# Building an Antibody Interface on a Bacterial Metalloprotease

The target is a metalloprotease from Microbacteriaceae, and the sequence shown may be only one of its domains. The binder is an antibody Fv, a heavy-chain and a light-chain variable domain.

Target: MKVTVTRHGGFAGITRTWTVDIDDLPDAAQWRKLVDSLPWDSPASAPQPDRFVYNVTCNQRRAVLPEEHLTDDWRRLISLVQGEPQPPRR

Starting design: VH: EVQLVESGGGLVQPGGSLRLSCAASGYTISEYYMHWVRQAPGKGLEWVGMIDPSDGDTRFNPNFKDRFTISADTSKNTAYLQMNSLRAEDTAVYYCATGWLGILPFNYWGQGTLVTVSS VL: DIQMTQSPSSLSASVGDRVTITCKSSQSLYYSSLNRNFLAWYQQKPGKAPKLLIYWASNLQSGVPSRFSGSGSGTDFTLTISSLQPEDFATYYCQQGRSLPLTFGQGTKVEIK

The two are predicted to dock like this:
Amino acid sequence: MKVTVTRHGGFAGITRTWTVDIDDLPDAAQWRKLVDSLPWDSPASAPQPDRFVYNVTCNQRRAVLPEEHLTDDWRRLISLVQGEPQPPRR
Amino acid sequence: EVQLVESGGGLVQPGGSLRLSCAASGYTISEYYMHWVRQAPGKGLEWVGMIDPSDGDTRFNPNFKDRFTISADTSKNTAYLQMNSLRAEDTAVYYCATGWLGILPFNYWGQGTLVTVSS
Amino acid sequence: DIQMTQSPSSLSASVGDRVTITCKSSQSLYYSSLNRNFLAWYQQKPGKAPKLLIYWASNLQSGVPSRFSGSGSGTDFTLTISSLQPEDFATYYCQQGRSLPLTFGQGTKVEIK
Repeated sequence: MKVTVTRHGGFAGITRTWTVDIDDLPDAAQWRKLVDSLPWDSPASAPQPDRFVYNVTCNQRRAVLPEEHLTDDWRRLISLVQGEPQPPRR
Repeated sequence: EVQLVESGGGLVQPGGSLRLSCAASGYTISEYYMHWVRQAPGKGLEWVGMIDPSDGDTRFNPNFKDRFTISADTSKNTAYLQMNSLRAEDTAVYYCATGWLGILPFNYWGQGTLVTVSS
Repeated sequence: DIQMTQSPSSLSASVGDRVTITCKSSQSLYYSSLNRNFLAWYQQKPGKAPKLLIYWASNLQSGVPSRFSGSGSGTDFTLTISSLQPEDFATYYCQQGRSLPLTFGQGTKVEIK
């Protein structure tokens, strides 16, 4: 199960992509449950200047997520895939 | 803010039993592994085991698999370590720990609870 | 099981010194699908819980001073304190997360000279 995160925008308008294979993780079962519980197929959002928009894909599932509206569950998955800390909000 | 608070430590006789609690606040425990780690006086850290609170699945350090049980009550946002057949070598400070990036690292630790096994 | 070995077991140093602690694992901690090493470093002061410093071998935890850095890959890892401060006198532990059971190094005590 491969999860791909593409981050678009920011001040410089840069696009970056990260991919992980969830099944290769030592804790794959917990991450698989998270992926399966997420609200995929969210409505597309208009791009915002100077803000990031995340495209997250897994198999045929897709979500388009403005940075400002990331839930803690989406931030957790994105942090795993990017390899960068995005601690829970609040 | 995320906080973990252990309780239930104390003095117990060899062969006795004790249940430790780890009360979590600032997040929902069903979303993350909960780990128990112990430290004997003057010694290093030893991983005891973990639970996935979403389904109750547990993993243990083989040194403990037949004497200790880990459980969770998601309605109380609390994990438990049940210790049975206690021995003098089980004397330690017991910590609960969690991390939101999966199995590693442990971002959040409780302050620990002391278990003393002595006649 | 993956055994973790730290060197030295203890050291004495003065404020301002550069301190280096090594951690060796009996098996590789590298996970090629993530390009990551499943290694963390913790600081522990007497009577306190461990505090996370470094995760995935080289990532500095939020709120940890930049004088702390982690390096290494595979089986050989290093924690460096570039200029030791009075609050850095503590015991340091490495931990692997590559396989169960999770294991820690035996610790390195950093004492004031």

Residues are numbered sequentially along each chain, not by an antibody scheme.

The site combines three kinds of surface. A strand contributes Thr19, Val20 and Asp21, and the loop after it contributes Asp24, Leu25, Pro26 and Asp27. One helix presents Ala29, Gln30, Trp31 and Lys33, and another presents Arg76, Leu80 and Val81. A proline-rich tail runs from Gly83 through Pro85, Gln86, Pro87 and Pro88 to Arg89 and Arg90. A binder therefore meets greasy patches, acidic groups and basic groups close together.

None of these antibodies was made or tested; the structures and the effects on binding are all computed. The starting design had no dependable modelled placement on the target, so its contacts could not be read.

## Step 1: Light-chain Y31H + L34I

Both substitutions were in CDR-L1. Y31H exchanged a phenol ring for the smaller, more polar imidazole, and L34I exchanged one branched aliphatic side chain for another. What Tyr31 and Leu34 touched was unknown.

Predicted affinity was essentially unchanged, and the starting design remained the running best. The variant had no dependable placement either, so the contacts offer no explanation.

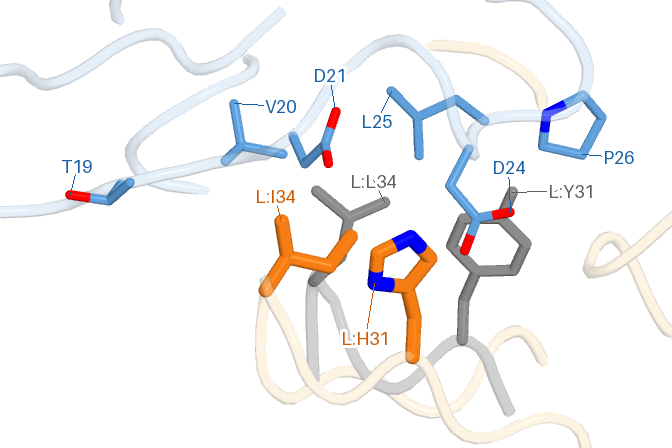
Light-chain Y31H and L34I near target Val20, Asp21, Asp24 and Leu25, with old side chains gray, new ones orange and target residues blue. Here and below, any dashes link polar atoms that lie close in one sampled model; the discussion ignores those that don't recur across predictions.

## Step 2: Heavy-chain P105M + light-chain Y31H + G97N

This step placed methionine in CDR-H3, histidine in CDR-L1 and asparagine in CDR-L3. The old contacts were again unknown.

The trio was predicted to strengthen binding by a large margin, and all three substitutions entered the running best. Light-chain His31 now made a side-chain hydrogen bond to the backbone of target Asp24 and packed against Asp24 and Leu25. Asn97 only grazed Pro26, and heavy-chain Met105 had no lasting target contact. Histidine, both polar and flat, plausibly suits this mixed patch, but the gain belongs to the trio, since no variant separated its members.

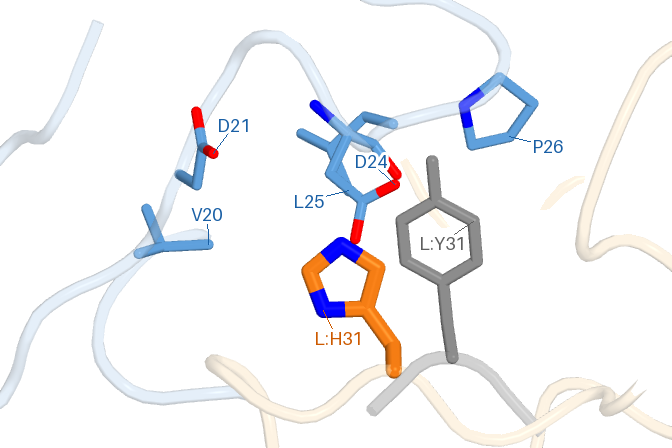
Light-chain Y31H near target Asp21, Asp24, Leu25 and Pro26.

## Step 3: Heavy-chain I103A + light-chain F38P

In the running best, heavy-chain Ile103 in CDR-H3 lightly touched target Pro85, while light-chain Phe38 in CDR-L1 packed against Leu25. The substitutions put alanine and proline in their places.

The pair was predicted to destabilize the complex severely, and the running best stood. The model no longer gave a dependable placement, so no new contacts could be read. Both substitutions removed hydrophobic bulk facing a nonpolar target residue, which may be why, though their shares cannot be divided.

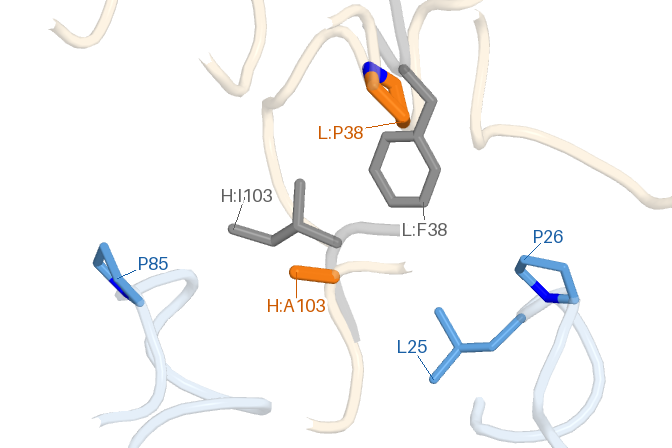
Heavy-chain I103A and light-chain F38P near target Leu25, Pro26 and Pro85.

## Step 4: Light-chain R36S + L100R

The side chain of Arg36 in CDR-L1 hydrogen-bonded to the backbone of target Gly83. Leu100 in CDR-L3 made slight contact with Pro26. One substitution shortened a long basic side chain, and the other introduced one.

Predicted affinity was far lower, and neither substitution was kept. The modelled placement was again unreliable. Serine is probably too short to replace arginine's reach to Gly83, but L100R also put a charge beside a proline, and the two effects were not separated.

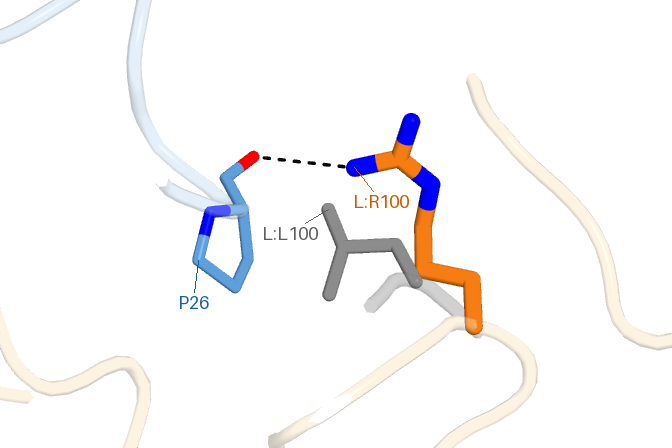
Light-chain L100R near target Pro26.

## Step 5: Heavy-chain D52W + light-chain R98N

Heavy-chain Asp52 in CDR-H2 hydrogen-bonded to target Gln30 and packed against it. Light-chain Arg98 in CDR-L3 formed a salt bridge with Asp24 and a side-chain hydrogen bond to that residue's backbone. Tryptophan replaced the aspartate, and asparagine replaced the arginine.

This double substitution was predicted to weaken binding greatly, so the running best was unchanged. No reliable contacts remained to compare. Neutral asparagine cannot form a salt bridge with Asp24, a likely part of the loss, although D52W may have contributed as much.

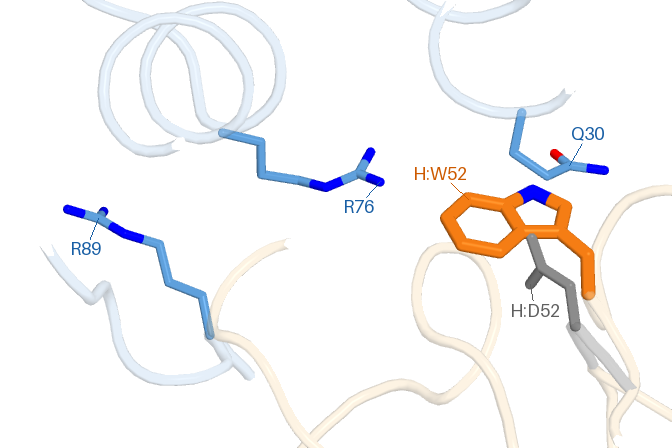
Heavy-chain D52W near target Gln30, Arg76 and Arg89.

## Step 6: Light-chain S33R + R98K

Ser33 in CDR-L1 packed against target Val20, and its side chain hydrogen-bonded to the backbone of Asp21. Arg98 had the same Asp24 contacts as before. Here Ser33 became arginine, while R98K preserved the positive charge at position 98.

The complex was predicted to be strongly destabilized, and the running best carried on as it was. Its placement could not be trusted. Because lysine keeps the charge, loss of charge at position 98 cannot be the reason; the much larger side chain at position 33 may have fitted poorly.

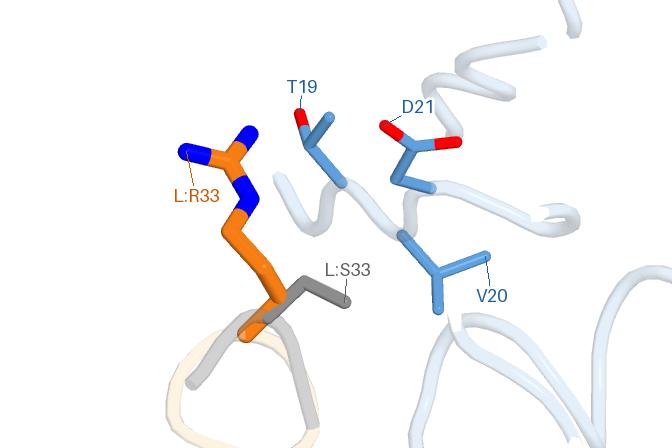
Light-chain S33R near target Thr19, Val20 and Asp21.

## Step 7: Heavy-chain Y32N + light-chain L34W + W56N

Heavy-chain Tyr32 in CDR-H1 packed against target Pro88. In the light chain, Leu34 in CDR-L1 packed against Val20, and Trp56 in CDR-L2 packed against Glu84 and Pro85. The step introduced two asparagines and one tryptophan.

Predicted affinity fell sharply, and all three substitutions were set aside. Trp34 did spread over Val20, Asp21, Leu25 and Leu80, with a side-chain hydrogen bond to the backbone of Asp21, and light-chain Ser33 gained a hydrogen bond to Asp24. But Asn32 had no lasting contact, and Asn56 merely brushed Gly83. Heavy-chain Asp52 no longer packed against Gln30, heavy-chain Asp57 lost a salt bridge with Lys33, and light-chain His31 lost its packing on Leu25. Small polar asparagines probably could not replace aromatic surface beside the prolines.

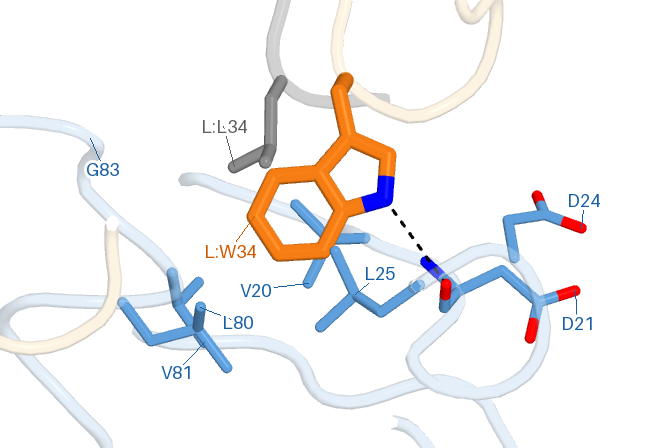
Light-chain L34W near target Val20, Asp21, Leu25, Leu80 and Gly83.

## Step 8: Heavy-chain L101W + light-chain L34W

Heavy-chain Leu101 in CDR-H3 had light contact with target Trp31, Arg76 and Gln86. Light-chain Leu34 packed against Val20. Both leucines became tryptophans.

The pair was predicted to weaken binding, a plain loss, and the running best was retained. Trp101 packed against Gln30 and Trp31, and Trp34 against Val20, Leu25 and Leu80. Elsewhere, heavy-chain Asp55 lost a hydrogen bond to Gln30, light-chain His31 lost its packing on Leu25, and light-chain Trp56 lost its packing on Glu84. The larger rings may have gained local contact at the expense of their neighbors.

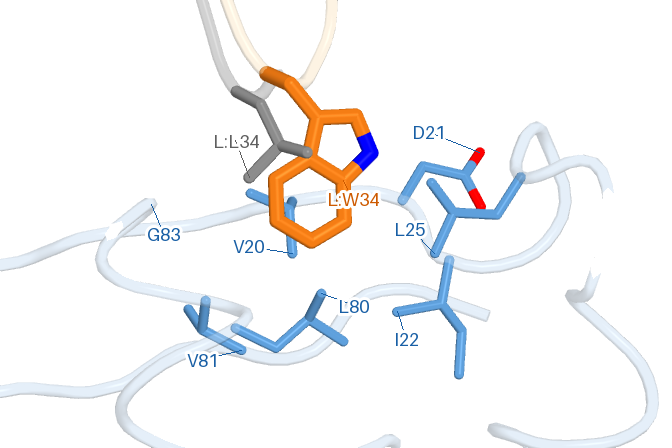
Light-chain L34W near target Val20, Leu25, Leu80 and Val81.

## Step 9: Heavy-chain D55W + light-chain S33D

Heavy-chain Asp55 in CDR-H2 hydrogen-bonded to target Gln30 and formed a salt bridge with Lys33. Light-chain Ser33 packed against Val20, and its side chain hydrogen-bonded to the backbone of Asp21. Tryptophan replaced the first residue and aspartate the second.

Predicted affinity was plainly higher, and both substitutions joined the running best. Trp55 packed against Lys33 without the salt bridge, while Asp33 kept the same contacts serine had made. Heavy-chain Asp52 lost its hydrogen bond to Gln30. These contacts do not explain the gain, and it cannot be assigned to either substitution.

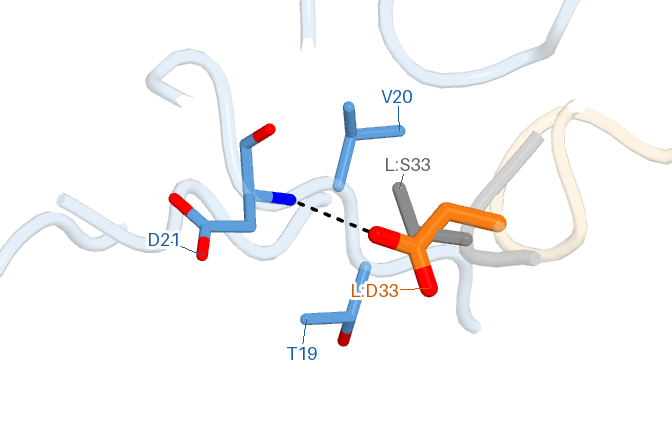
Light-chain S33D near target Thr19, Val20 and Asp21.

## Step 10: Heavy-chain Y33K + L101V

Tyr33 in CDR-H1 hydrogen-bonded to target Asp27 and packed against Asp27 and Gln30. Leu101 packed against Arg76. The substitutions offered a positive charge at position 33 and a shorter aliphatic side chain at position 101.

The complex was predicted to be far less stable, and the running best did not change. With no dependable placement, the fate of each contact is unknown. Lysine could attract Asp27 by charge but lacks tyrosine's flat ring, which may have mattered more; L101V remains a possible contributor.

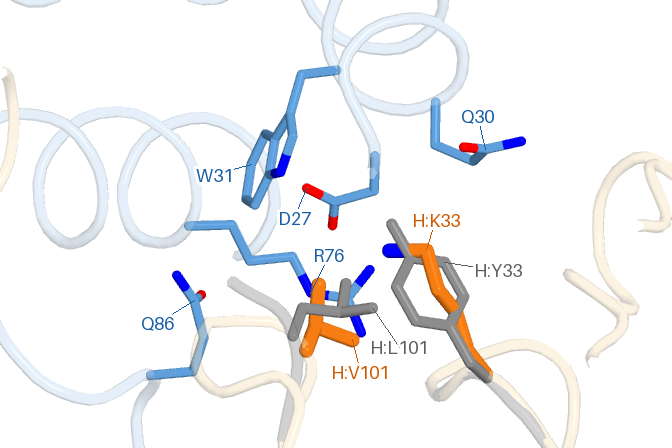
Heavy-chain Y33K and L101V, laid onto the earlier design's pose, near target Asp27, Gln30, Trp31 and Arg76.

## Step 11: Heavy-chain Y33F + L101Q

The same two residues, with the same contacts, were changed again. Phenylalanine kept the ring at position 33 but not the hydroxyl, and glutamine made position 101 polar.

The substitutions were predicted to weaken binding, though less drastically than the preceding pair, and were not carried forward. Phe33 still packed against Asp27 and Gln30 but had no hydrogen bond. Gln101 only skimmed Pro85 and Gln86, leaving Arg76. The missing hydroxyl and the weaker packing at position 101 are both plausible causes.

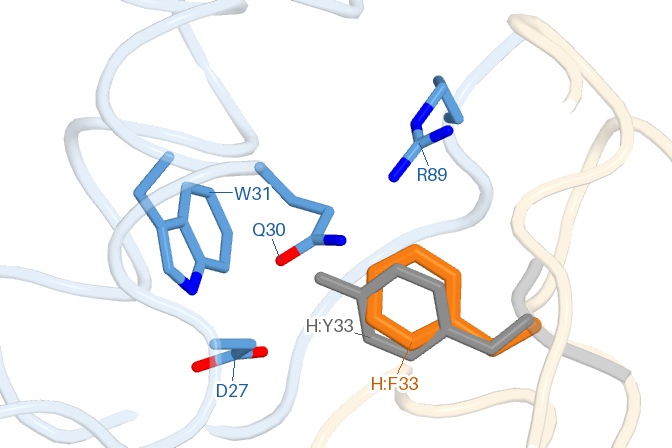
Heavy-chain Y33F near target Asp27, Gln30, Trp31 and Arg89.

## Step 12: Heavy-chain Y32G + light-chain W56D

Heavy-chain Tyr32 now lay lightly against target Pro87 and Pro88, and light-chain Trp56 packed against Glu84 and Pro85. Glycine and aspartate took their places.

Predicted affinity was plainly lower, and the running best was left alone. Gly32 had no lasting contact, and Asp56 only grazed Pro85. Light-chain Leu34 and Arg36 newly packed against Gly83, but Arg36 lost its side-chain hydrogen bond to that residue's backbone, and His31 lost its packing on Leu25. As in Step 7, the loss of aromatic surface beside the prolines is a reasonable explanation for the pair.

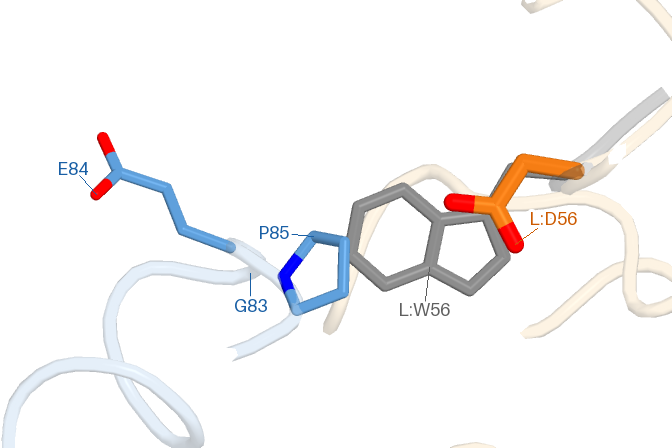
Light-chain W56D near target Gly83, Glu84 and Pro85.

## Step 13: Light-chain H31Y + F38W

His31 hydrogen-bonded through its side chain to the backbone of target Asp24 and packed against Asp24 and Leu25. Phe38 packed against Leu25. H31Y restored the starting residue, and F38W enlarged an aromatic side chain.

The pair was predicted to weaken binding by a large margin, so His31 and Phe38 stayed. Tyr31 packed against Val20, Asp24 and Leu25, and its side-chain hydrogen bond went to the backbone of Asp21 instead of Asp24. Trp38 packed against Leu25 and Pro26, and heavy-chain Glu31 gained packing on Arg89. These contacts do not account for so large a loss.

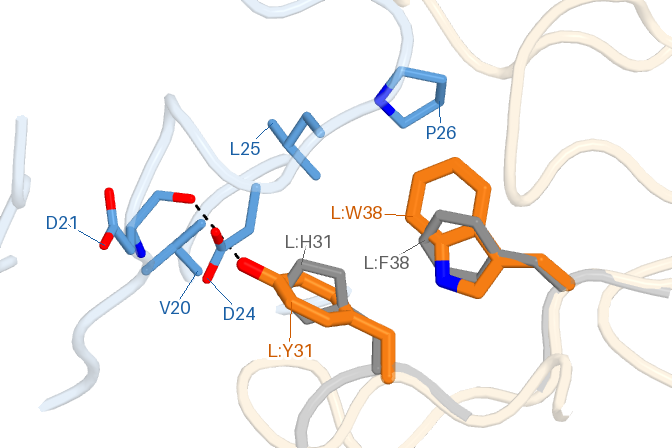
Light-chain H31Y and F38W near target Val20, Asp21, Asp24, Leu25 and Pro26.

## Step 14: Light-chain L34V + R36E

Leu34 packed against target Val20, and the side chain of Arg36 hydrogen-bonded to the backbone of Gly83. Valine trimmed the first side chain, and glutamate reversed the charge of the second.

A severe loss of affinity was predicted, and the running best persisted. The model gave no reliable placement. Both replacements are shorter than the originals, so reach may have been lost at either position, but the pair does not show which mattered more.

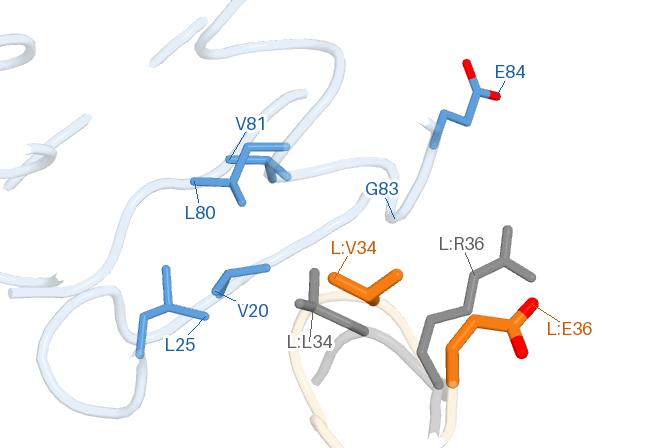
Light-chain L34V and R36E, laid onto the earlier design's pose, near target Val20, Leu80, Gly83 and Glu84.

## Step 15: Heavy-chain E31P + W55D

Glu31 in CDR-H1 grazed target Arg76, and Trp55 in CDR-H2 packed against Lys33. Proline replaced the glutamate, while W55D brought back the aspartate of the starting design.

The pair was predicted to stabilize the complex, a plain improvement, and both substitutions were adopted. Asp55 packed against Lys33 and formed a salt bridge with it, while the backbone of Pro31 hydrogen-bonded to Gln30. In the heavy chain, Tyr27 gained packing on Pro88, Tyr32 a side-chain hydrogen bond to the backbone of Arg89, and Asp52 a salt bridge with Lys33. Tyr33 lost its contacts with Asp27, and Asp52 its packing on Gln30. Opposite charges at Lys33 probably helped, although E31P came at the same time.

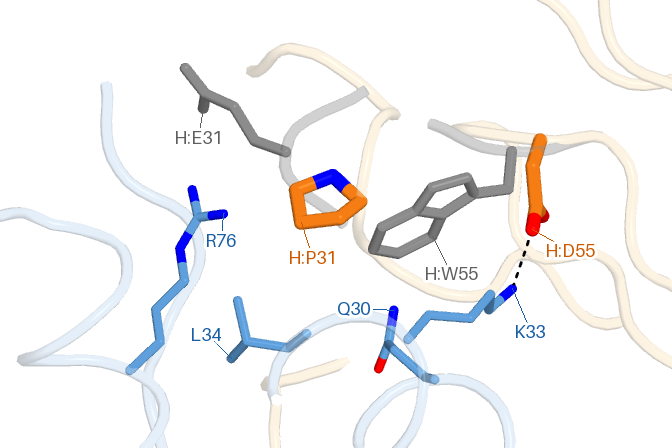
Heavy-chain E31P and W55D near target Gln30, Lys33 and Arg76.

## Step 16: Heavy-chain G26A + D57E + R59T

All three residues had only slight contacts: Gly26 with target Arg90, Asp57 with Ala29 and Lys33, and Arg59 with Ala29. The substitutions added a methyl group, lengthened an acid and removed a basic side chain.

Predicted affinity was about the same, so the running best was not replaced. Glu57 packed against Gln30 and formed a salt bridge with Lys33, Ala26 touched Arg89 and Arg90 lightly, and Thr59 had no lasting contact. Tyr33 regained its hydrogen bond and packing at Asp27, and Asp55 a hydrogen bond to Gln30. Against this, Pro31 lost its backbone hydrogen bond to Gln30, Asp52 its salt bridge with Lys33, and Asp55 its packing there. The gains and losses may have offset each other.

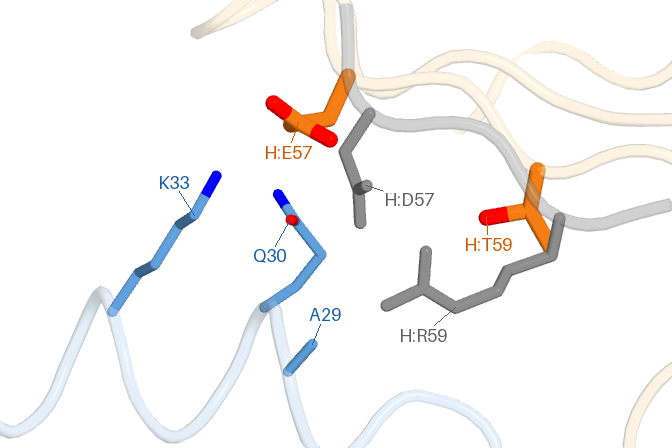
Heavy-chain D57E and R59T near target Ala29, Gln30 and Lys33.

## The final design

The design from Step 15 was the overall best, with predicted affinity far higher than at the start. It differed from the starting design by heavy-chain E31P + P105M and light-chain Y31H + S33D + G97N; heavy-chain position 55 had returned to aspartate.

Final design: VH: EVQLVESGGGLVQPGGSLRLSCAASGYTISPYYMHWVRQAPGKGLEWVGMIDPSDGDTRFNPNFKDRFTISADTSKNTAYLQMNSLRAEDTAVYYCATGWLGILMFNYWGQGTLVTVSS VL: DIQMTQSPSSLSASVGDRVTITCKSSQSLYHSDLNRNFLAWYQQKPGKAPKLLIYWASNLQSGVPSRFSGSGSGTDFTLTISSLQPEDFATYYCQQNRSLPLTFGQGTKVEIK

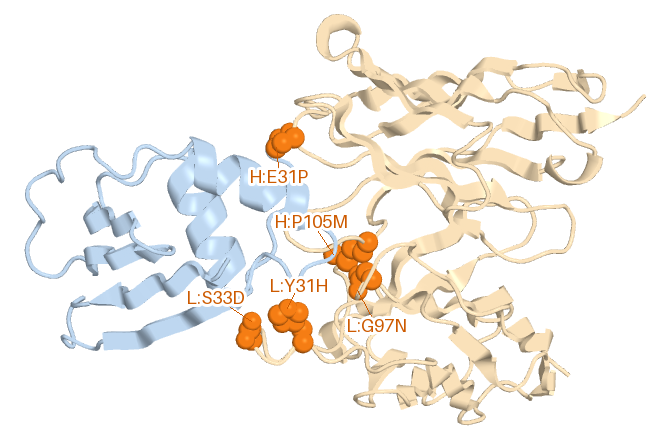
The whole final complex, with the target pale blue, the binder pale orange and the side chains that differ from the start shown as orange spheres.

## What this target wants from a binder

At the strand and the acidic loop, the predictions favor a light chain that mixes polar and greasy groups. His31 and Arg98 engaged Asp24, and both replacements of Arg98, even lysine, came with large predicted losses, though always beside another substitution. Position 33 accepted serine or aspartate near Val20 and Asp21, while arginine appeared in a much weaker variant. Leu34, Phe38 and Leu100 supplied hydrophobic contact with Val20, Leu25 and Pro26. Larger was not better at position 34, where both tryptophan variants were predicted to be weaker. Arg36 is also worth keeping: serine and glutamate there each accompanied a large loss, although its contact with Gly83 was not a firm part of the final interface.

At the helix bearing Gln30 and Lys33, the predictions favor acids in CDR-H2. Asp52 and Asp55 both paired with Lys33 in the final design. The charge at position 55 was not indispensable, since D55W was part of an improvement. Tyr33 is best kept aromatic, but its hydrogen bond to Asp27 was absent from the final design and so was not essential there.

Along the proline-rich tail, the predictions favor aromatic and aliphatic surface: heavy-chain Tyr32 and light-chain Trp56, with Leu101 and Ile103 from CDR-H3. Leu101 also reached Trp31 and Arg76, and valine, glutamine and tryptophan there all appeared in weaker variants. Heavy-chain Trp100, Leu104 and Tyr108 made hydrophobic contacts too, but were never varied.

The changes to avoid are small or polar replacements for the packing residues, loss of the arginines at light-chain positions 36 and 98, and extra bulk that disturbs neighboring contacts. Most substitutions were tried in company, so these are preferences drawn from predictions, not proven rules for single residues.